# Side-chain requirements of a minibinder for a Pseudomonas Arm domain

A binder for the Arm DNA-binding domain-containing protein from Pseudomonas faces a mixed surface. The site consists mostly of β-strands, where lysines and arginines lie among aromatic, aliphatic and small polar side chains. The chemical problem is to cover the nonpolar parts without leaving charges or hydrogen-bonding groups buried and unpaired. All structures and binding effects described here are computed, and none has been measured.

Target sequence: MANITDKAMKAKPGQTHKWMSEVAIWGHGSLLARITPSGDRLFYFQYTNETGKRYALPIGTYGAGDDSATMTLSDARQRAMELASLHKTGIKNIREHLESKETARIAARNAELARLDAERATAETS

Starting minibinder, 65 residues: QKTIEIEAESKEFALMILLMDVKRGEITEIDVLIITVDGKEEKLNIDLEEFKKKMGKQNYEFVKQ

A model of the two together, with the target as the first chain:
């Protein structure tokens, strides 16, 4: 049963932060939400690392999900489930895992750009 | 003696994480909380019942399972 609602996420900001949470997979992580006094509506994935230390990883901002800047509640739940599933498979260092994948993605893109540049240079010398 | 470690972007955020874990039933006892913010550790002795009373005034919405 889902514990966070769109109604709750759309609540008027107060003088203090408003916090909400729901379990993604029991023992493997939770979705957290925060409404700041300034009106930011933020999502986090809360998990426990392999050393037993607890973390809250930022995963996005609540909105309509019609651009890359926001995610719907459904999007946030799906992301939290993905990360909790990784945790369940044994990948407990979620933040570090995601950072490693992003580094590899950037390296692959840079290698592709270098390859295309070399192909252009070769074609020009014919 | 039960020690819980939390890393967060601020002390307030770490205390709210503890509160949510306690209300959710994921933590049922604690004596010592170690908070890490920007690599700097702070150690707090926690009385769980006093913690729940003190933090119960926070603007916090915790939806039950």
């Amino acid at each position: 049963m889902a514990n966070i609602t769109d109604k709750a996420m759309k609540a008027k900001p107060g003088q203090t932060h408003k916090w909400m949470s729901e379990v993604a997979i029991w023992g493997h992580g939770s979705l957290l939400a925060r409404i700041t006094p300034s009106g930011d509506r933020l999502f986090y994935f809360q998990y426990t690392n392999e050393t037993g230390k607890r973390y809250a990883l930022p995963i996005g901002t609540y909105g309509a999900g019609d651009d890359s800047a926001t995610m719907t509640l459904s999007d946030a739940r799906q992301r939290a489930m993905e990360l909790a599933s990784l945790h369940k498979t044994g990948i407990k260092n979620i933040r570090e895992h995601l950072e490693s994948k992003e580094t590899a993605r950037i390296a692959a893109r840079n290698a592709e750009l270098a390859r295309l540049d070399a192909e252009r240079a070769t074609a020009e010398t014919s | 003696q039960k020690t819980i470690e939390i890393e967060a972007e601020s002390k307030e955020f770490a205390l709210m994480i503890l509160l949510m874990d306690v209300k959710r039933g994921e933590i049922t006892e604690i004596d010592v909380l170690i908070i890490t913010v920007d690599g700097k550790e702070e150690k707090l002795n926690i009385d769980l019942e006093e913690f729940k009373k003190k933090m119960g005034k926070q603007n916090y919405e915790f939806v039950k399972q």

Each variant is built on the baseline, the best design so far, and compared with it. All mutations are in the binder.

## 1. D21K and E61L

With D21K and E61L together, computed binding goes down sharply. The binder's Asp21, in the first helix, hydrogen-bonds to target Gln46 and forms a salt bridge with Arg54. Its loop residue Glu61 rests against target Lys18 and pairs backbones with Trp19. The variant has no reliable placement on the target. Lysine could repel Arg54, but the two effects cannot be separated. Neither mutation is kept.

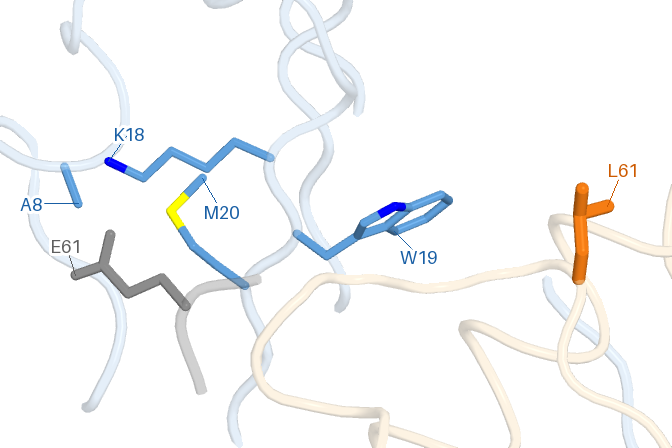
E61L, overlaid on the baseline pose near target Lys18, Trp19 and Met20, with the old side chain gray, the new one orange and target residues blue. In every panel, a dashed line is a polar contact in that particular model; the text counts only contacts that most of the models share.

## 2. D21Q and E26R

The modelled interface deteriorates greatly under D21Q and E26R. The pair removes the acid facing target Arg54 and reverses the charge of a loop residue that lies against target Trp26. No dependable binding mode emerges. A more positive binder may suit this basic surface poorly, though either mutation could be responsible. Both are dropped.

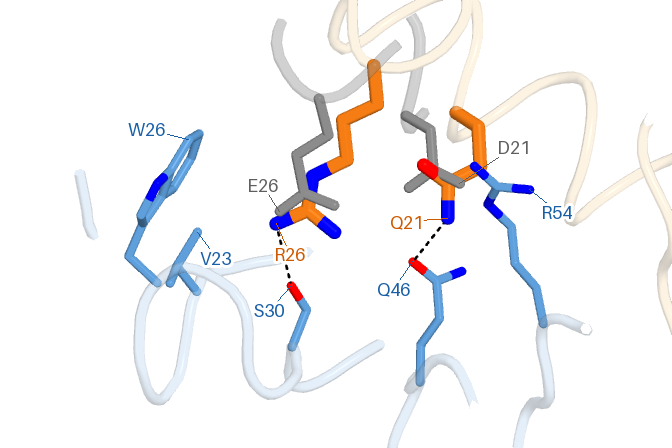
D21Q and E26R with target Trp26, Gln46 and Arg54.

## 3. E5W and I17Y

Combining E5W with I17Y makes computed binding go down. In the baseline, Glu5 of the first strand lies against target Lys53 and pairs backbones with Arg54, while helical Ile17 grazes target Gln46 and Ala56. The variant's position is uncertain, so neither ring can be singled out, and the baseline stands.

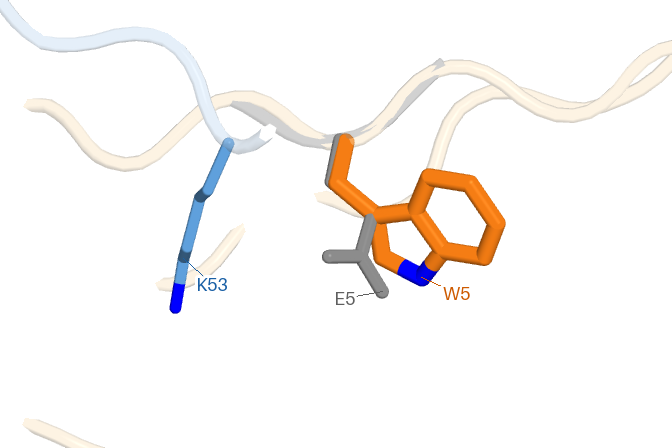
E5W beside target Lys53, overlaid on the baseline pose.

## 4. R24K

R24K improves the modelled interface. Arg24, in the first helix, hydrogen-bonds to target Ser21 and Gln46, whereas lysine keeps Gln46 and exchanges Ser21 for Ser30. The charge is unchanged, so the compact amino group may simply fit among these polar residues better than a broad guanidinium. This variant becomes the baseline.

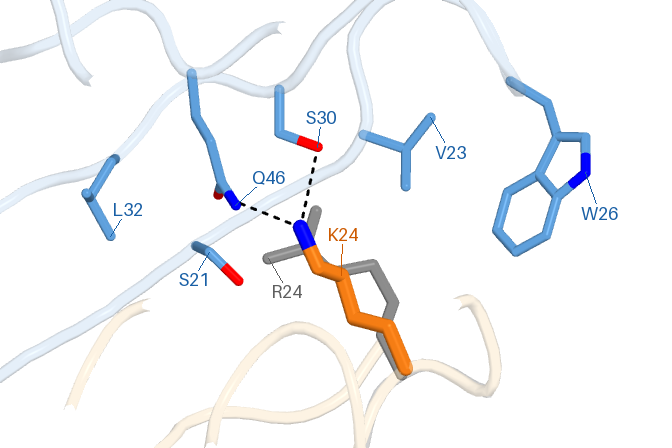
R24K with target Ser21, Ser30 and Gln46.

## 5. E12W

Computed binding goes down steeply with E12W. Glu12, in the first helix, only brushes target His17, yet tryptophan there leaves the complex without a well-defined arrangement. That light contact does not explain the loss, although added bulk or lost charge might. Glu12 stays.

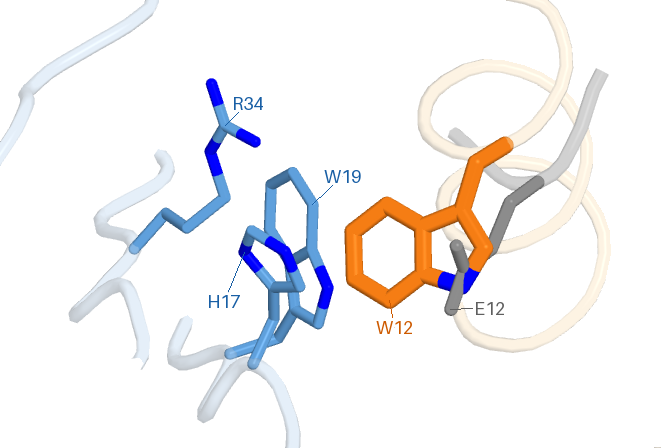
E12W near target His17, Trp19 and Arg34.

## 6. I6V and D21Q

When I6V accompanies D21Q, computed binding goes up. Valine in the first strand touches target Arg54, as isoleucine did. Gln21 still hydrogen-bonds to target Gln46 and replaces the salt bridge to Arg54 with a hydrogen bond. The binder's Ile4 and Ile17 also settle against Arg54. Meanwhile Glu26 loses its salt bridge to that arginine, and Val63 and Gln65 leave target Asn3 and Val23.

Closer packing around Arg54 may outweigh the lost ion pairs, but neither mutation can be credited alone. The result casts suspicion on E26R in variant 2, although that baseline differed. Both mutations carry forward.

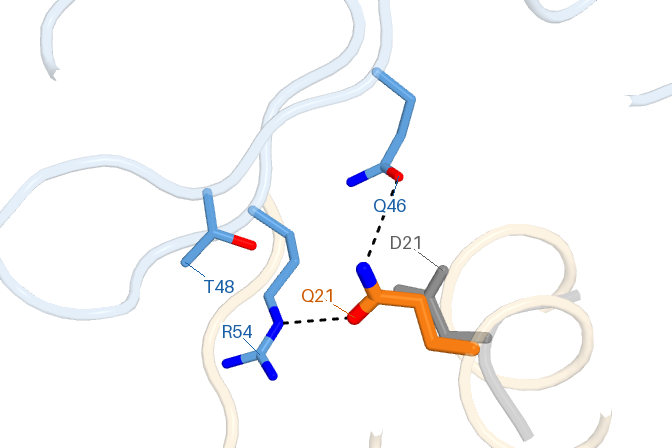
D21Q with target Gln46, Thr48 and Arg54.

## 7. E5Y

E5Y causes the modelled interface to deteriorate severely. Glu5 lies against target Lys53 and pairs backbones with Arg54, but with tyrosine the binder cannot be placed reliably. Tyrosine generally suits strands, so the likelier causes are its bulk or the loss of an acid beside the lysine. Glu5 is retained.

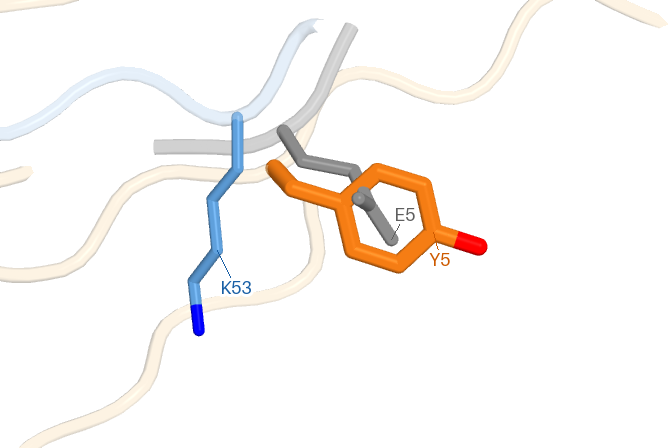
E5Y beside target Lys53.

## 8. E61T

The modelled interface improves with E61T. Threonine gives up the glutamate's contact with target Lys18, keeps the backbone pairing with Trp19, extends it to Ser21, and adds a hydrogen bond to Asn3 that involves the backbone. The binder's Asn59 now meets Lys18 and pairs with Trp19, and its Met20 also contacts Trp19.

Threonine favors extended conformations, which may help this loop align with the target strand. The leucine tried here in variant 1 lacks both its β-branch and its hydroxyl, but was never tested alone. E61T joins the baseline.

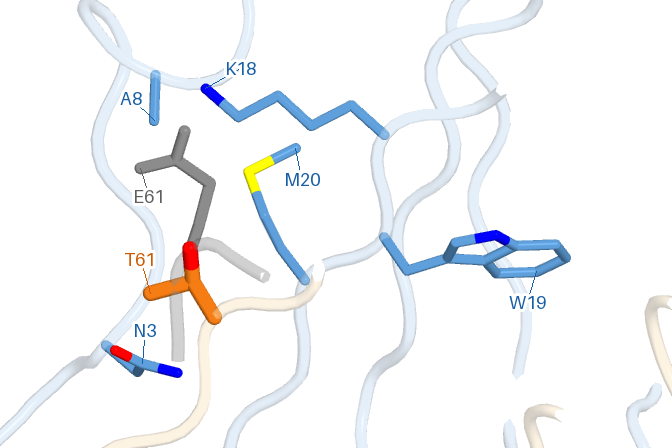
E61T with target Asn3, Lys18, Trp19 and Met20.

## 9. F62Y

F62Y leaves computed binding essentially unchanged. The loop residue Phe62 skims target Asn3 and Ser21, and tyrosine extends this glancing contact to Val23 and Trp26. The binder's Glu26 also comes to rest on Trp26. These contacts appear too peripheral to matter, and the baseline keeps Phe62.

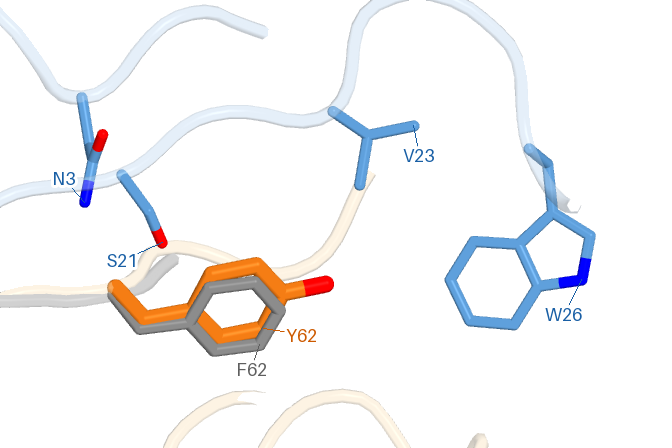
F62Y near target Asn3, Ser21, Val23 and Trp26.

## 10. V6Y and E9Q

Under V6Y and E9Q, the modelled interface deteriorates markedly. Tyr6 still touches target Arg54. However, the loop residue Glu9 had formed a salt bridge with target Arg34 and a hydrogen bond with Tyr44, and Gln9 holds no lasting contact.

The binder shifts: its Glu7 loses target Lys53 and approaches the like charge of Glu96, while its Ile17 moves from Gln46 and Arg54 to Trp19. Losing the acidic anchor is a plausible cause, but the larger residue at position 6 may contribute. Neither mutation is kept.

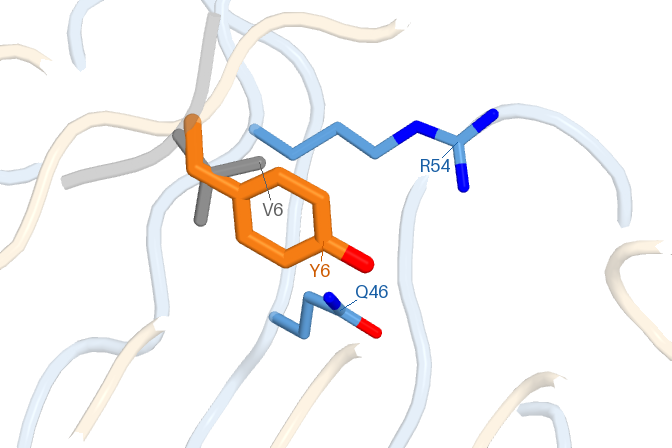
V6Y with target Gln46 and Arg54.

## 11. I17F

With I17F, computed binding goes down a long way. Ile17 now sits against target Gln46 and Arg54, and phenylalanine yields no trustworthy arrangement of the complex. A rigid ring may be too large for this space, which would also fit the tyrosine in variant 3. Ile17 remains.

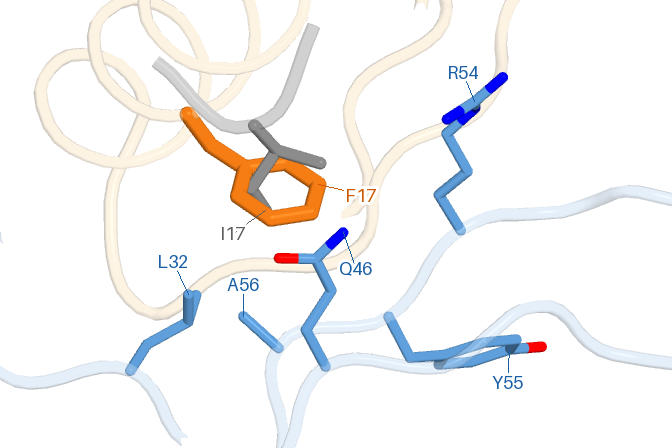
I17F among target Leu32, Gln46, Arg54 and Ala56.

## 12. I17K

I17K brings a large deterioration of the modelled interface. The binder again lacks a settled position once the isoleucine against target Gln46 and Arg54 is replaced. Lysine would put a positive charge beside the arginine. Together with the aromatic substitutions, this suggests a need for a compact, uncharged side chain. The baseline is unchanged.

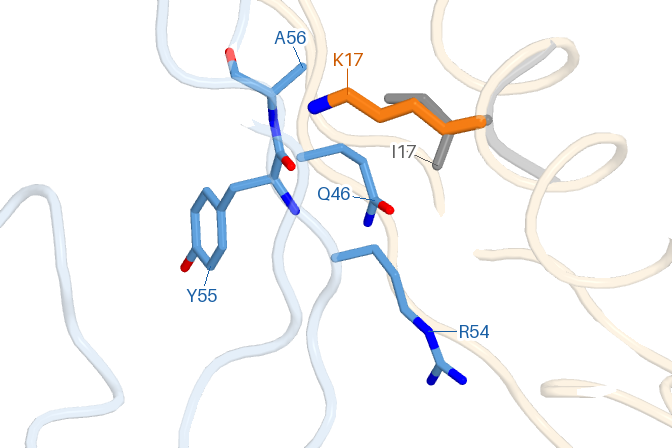
I17K near target Gln46, Arg54 and Ala56, overlaid on the baseline pose.

## 13. E9W

Computed binding goes down heavily for E9W. Tryptophan cannot reproduce the salt bridge from Glu9 to target Arg34, and it would probably disturb the hydrogen bond to Tyr44. No reliable complex is predicted. As with glutamine in variant 10, the missing carboxylate is a likely cause, here perhaps compounded by bulk. Glu9 is kept.

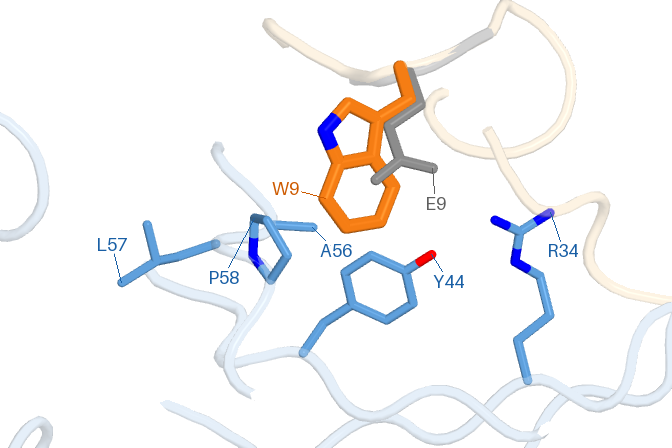
E9W near target Arg34, Tyr44 and Pro58, overlaid on the baseline pose.

## 14. F13A

The modelled interface deteriorates substantially with F13A. From the first helix, Phe13 contacts target Trp19, Leu32, Tyr44 and Ala56, whereas alanine reaches only Trp19. The binder's Met20 also loses Trp19, and its Gln21 loses the hydrogen bond to Gln46.

New contacts from binder Glu7 and Ile17 to target Ala56, and from Glu12 to His17, do not compensate. The ring appears to fill a hydrophobic patch and steady the helix on it, and Phe13 stays.

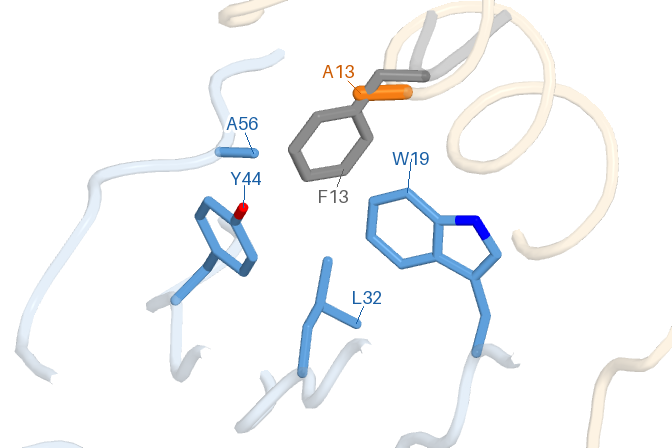
F13A with target Trp19, Leu32, Tyr44 and Ala56.

## 15. E7F

E7F sends computed binding far down. In the first strand, phenylalanine preserves both the backbone pairing with target Arg54 and the contact with Tyr55, but the salt bridges from Glu7 to Lys53 and Arg95 disappear. Because the other contacts survive, the loss points to the negative charge itself. The mutation is discarded.

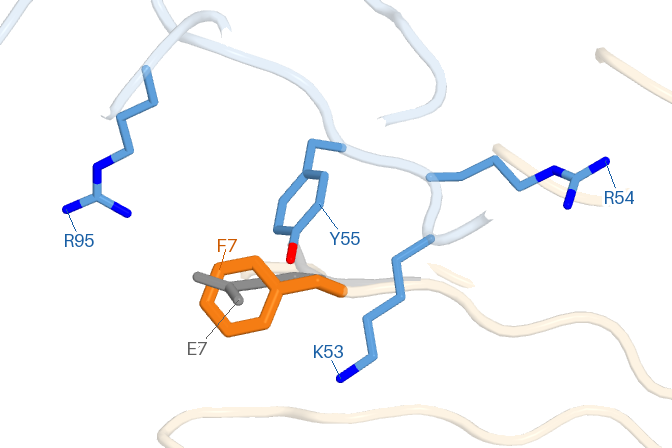
E7F with target Lys53, Arg54, Tyr55 and Arg95.

## 16. E5D and E9R

Pairing E5D with E9R makes the modelled interface deteriorate drastically. Aspartate shortens the acid beside target Lys53, and arginine replaces the partner of Arg34 and Tyr44. The variant has no dependable binding mode. Repulsion from Arg34 would fit the other results at position 9, but aspartate is also a poor strand former, and the effects are not separated. Neither mutation is adopted.

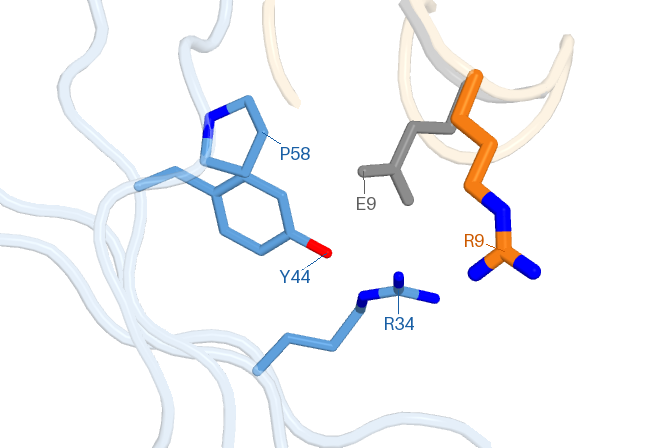
E9R near target Arg34, Tyr44 and Pro58, overlaid on the baseline pose.

## Final design and target preferences

The best design is variant 8, which carries I6V, D21Q, R24K and E61T. Its computed binding is far better than that of the starting design, and its interface is predicted with confidence.

Final sequence: QKTIEVEAESKEFALMILLMQVKKGEITEIDVLIITVDGKEEKLNIDLEEFKKKMGKQNYTFVKQ

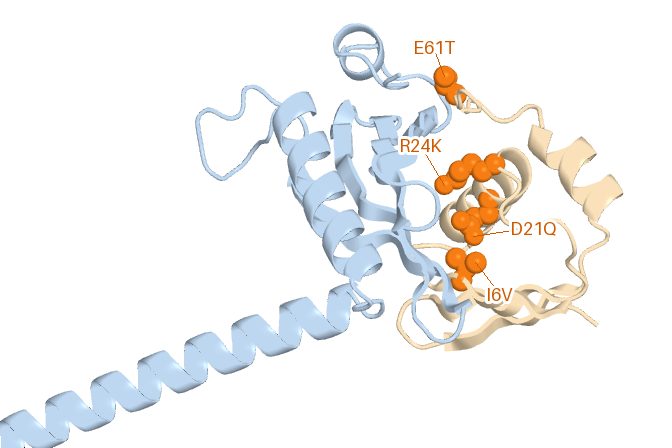
The final complex, with the target pale blue, the binder pale orange and side chains that differ from the start as orange spheres.

The predictions favor a hydrophobic center flanked by acids and backbone pairing. The binder's Phe13 supplies a large ring for the patch of target Trp19, Leu32, Tyr44 and Ala56, supported by binder Met16 and Met20. Glutamates belong at binder position 7, facing target Lys53 and Arg95, and position 9, facing Arg34 and Tyr44. Glu5 is also preferred beside target Lys53.

Around target Arg54, the favored arrangement is compact aliphatic side chains at binder positions 4, 6 and 17, with a hydrogen-bonding glutamine at 21, although Val6 and Gln21 were only assessed together. Lysine at 24 suits target Ser30, and threonine at 61 supports backbone pairing with target Trp19 and Ser21. Position 62 accepts phenylalanine or tyrosine.

The predictions argue against removing the acids at 7 and 9, shrinking Phe13, placing large rings at 5, 9, 12 or 17, and introducing a positive charge at 17 beside target Arg54.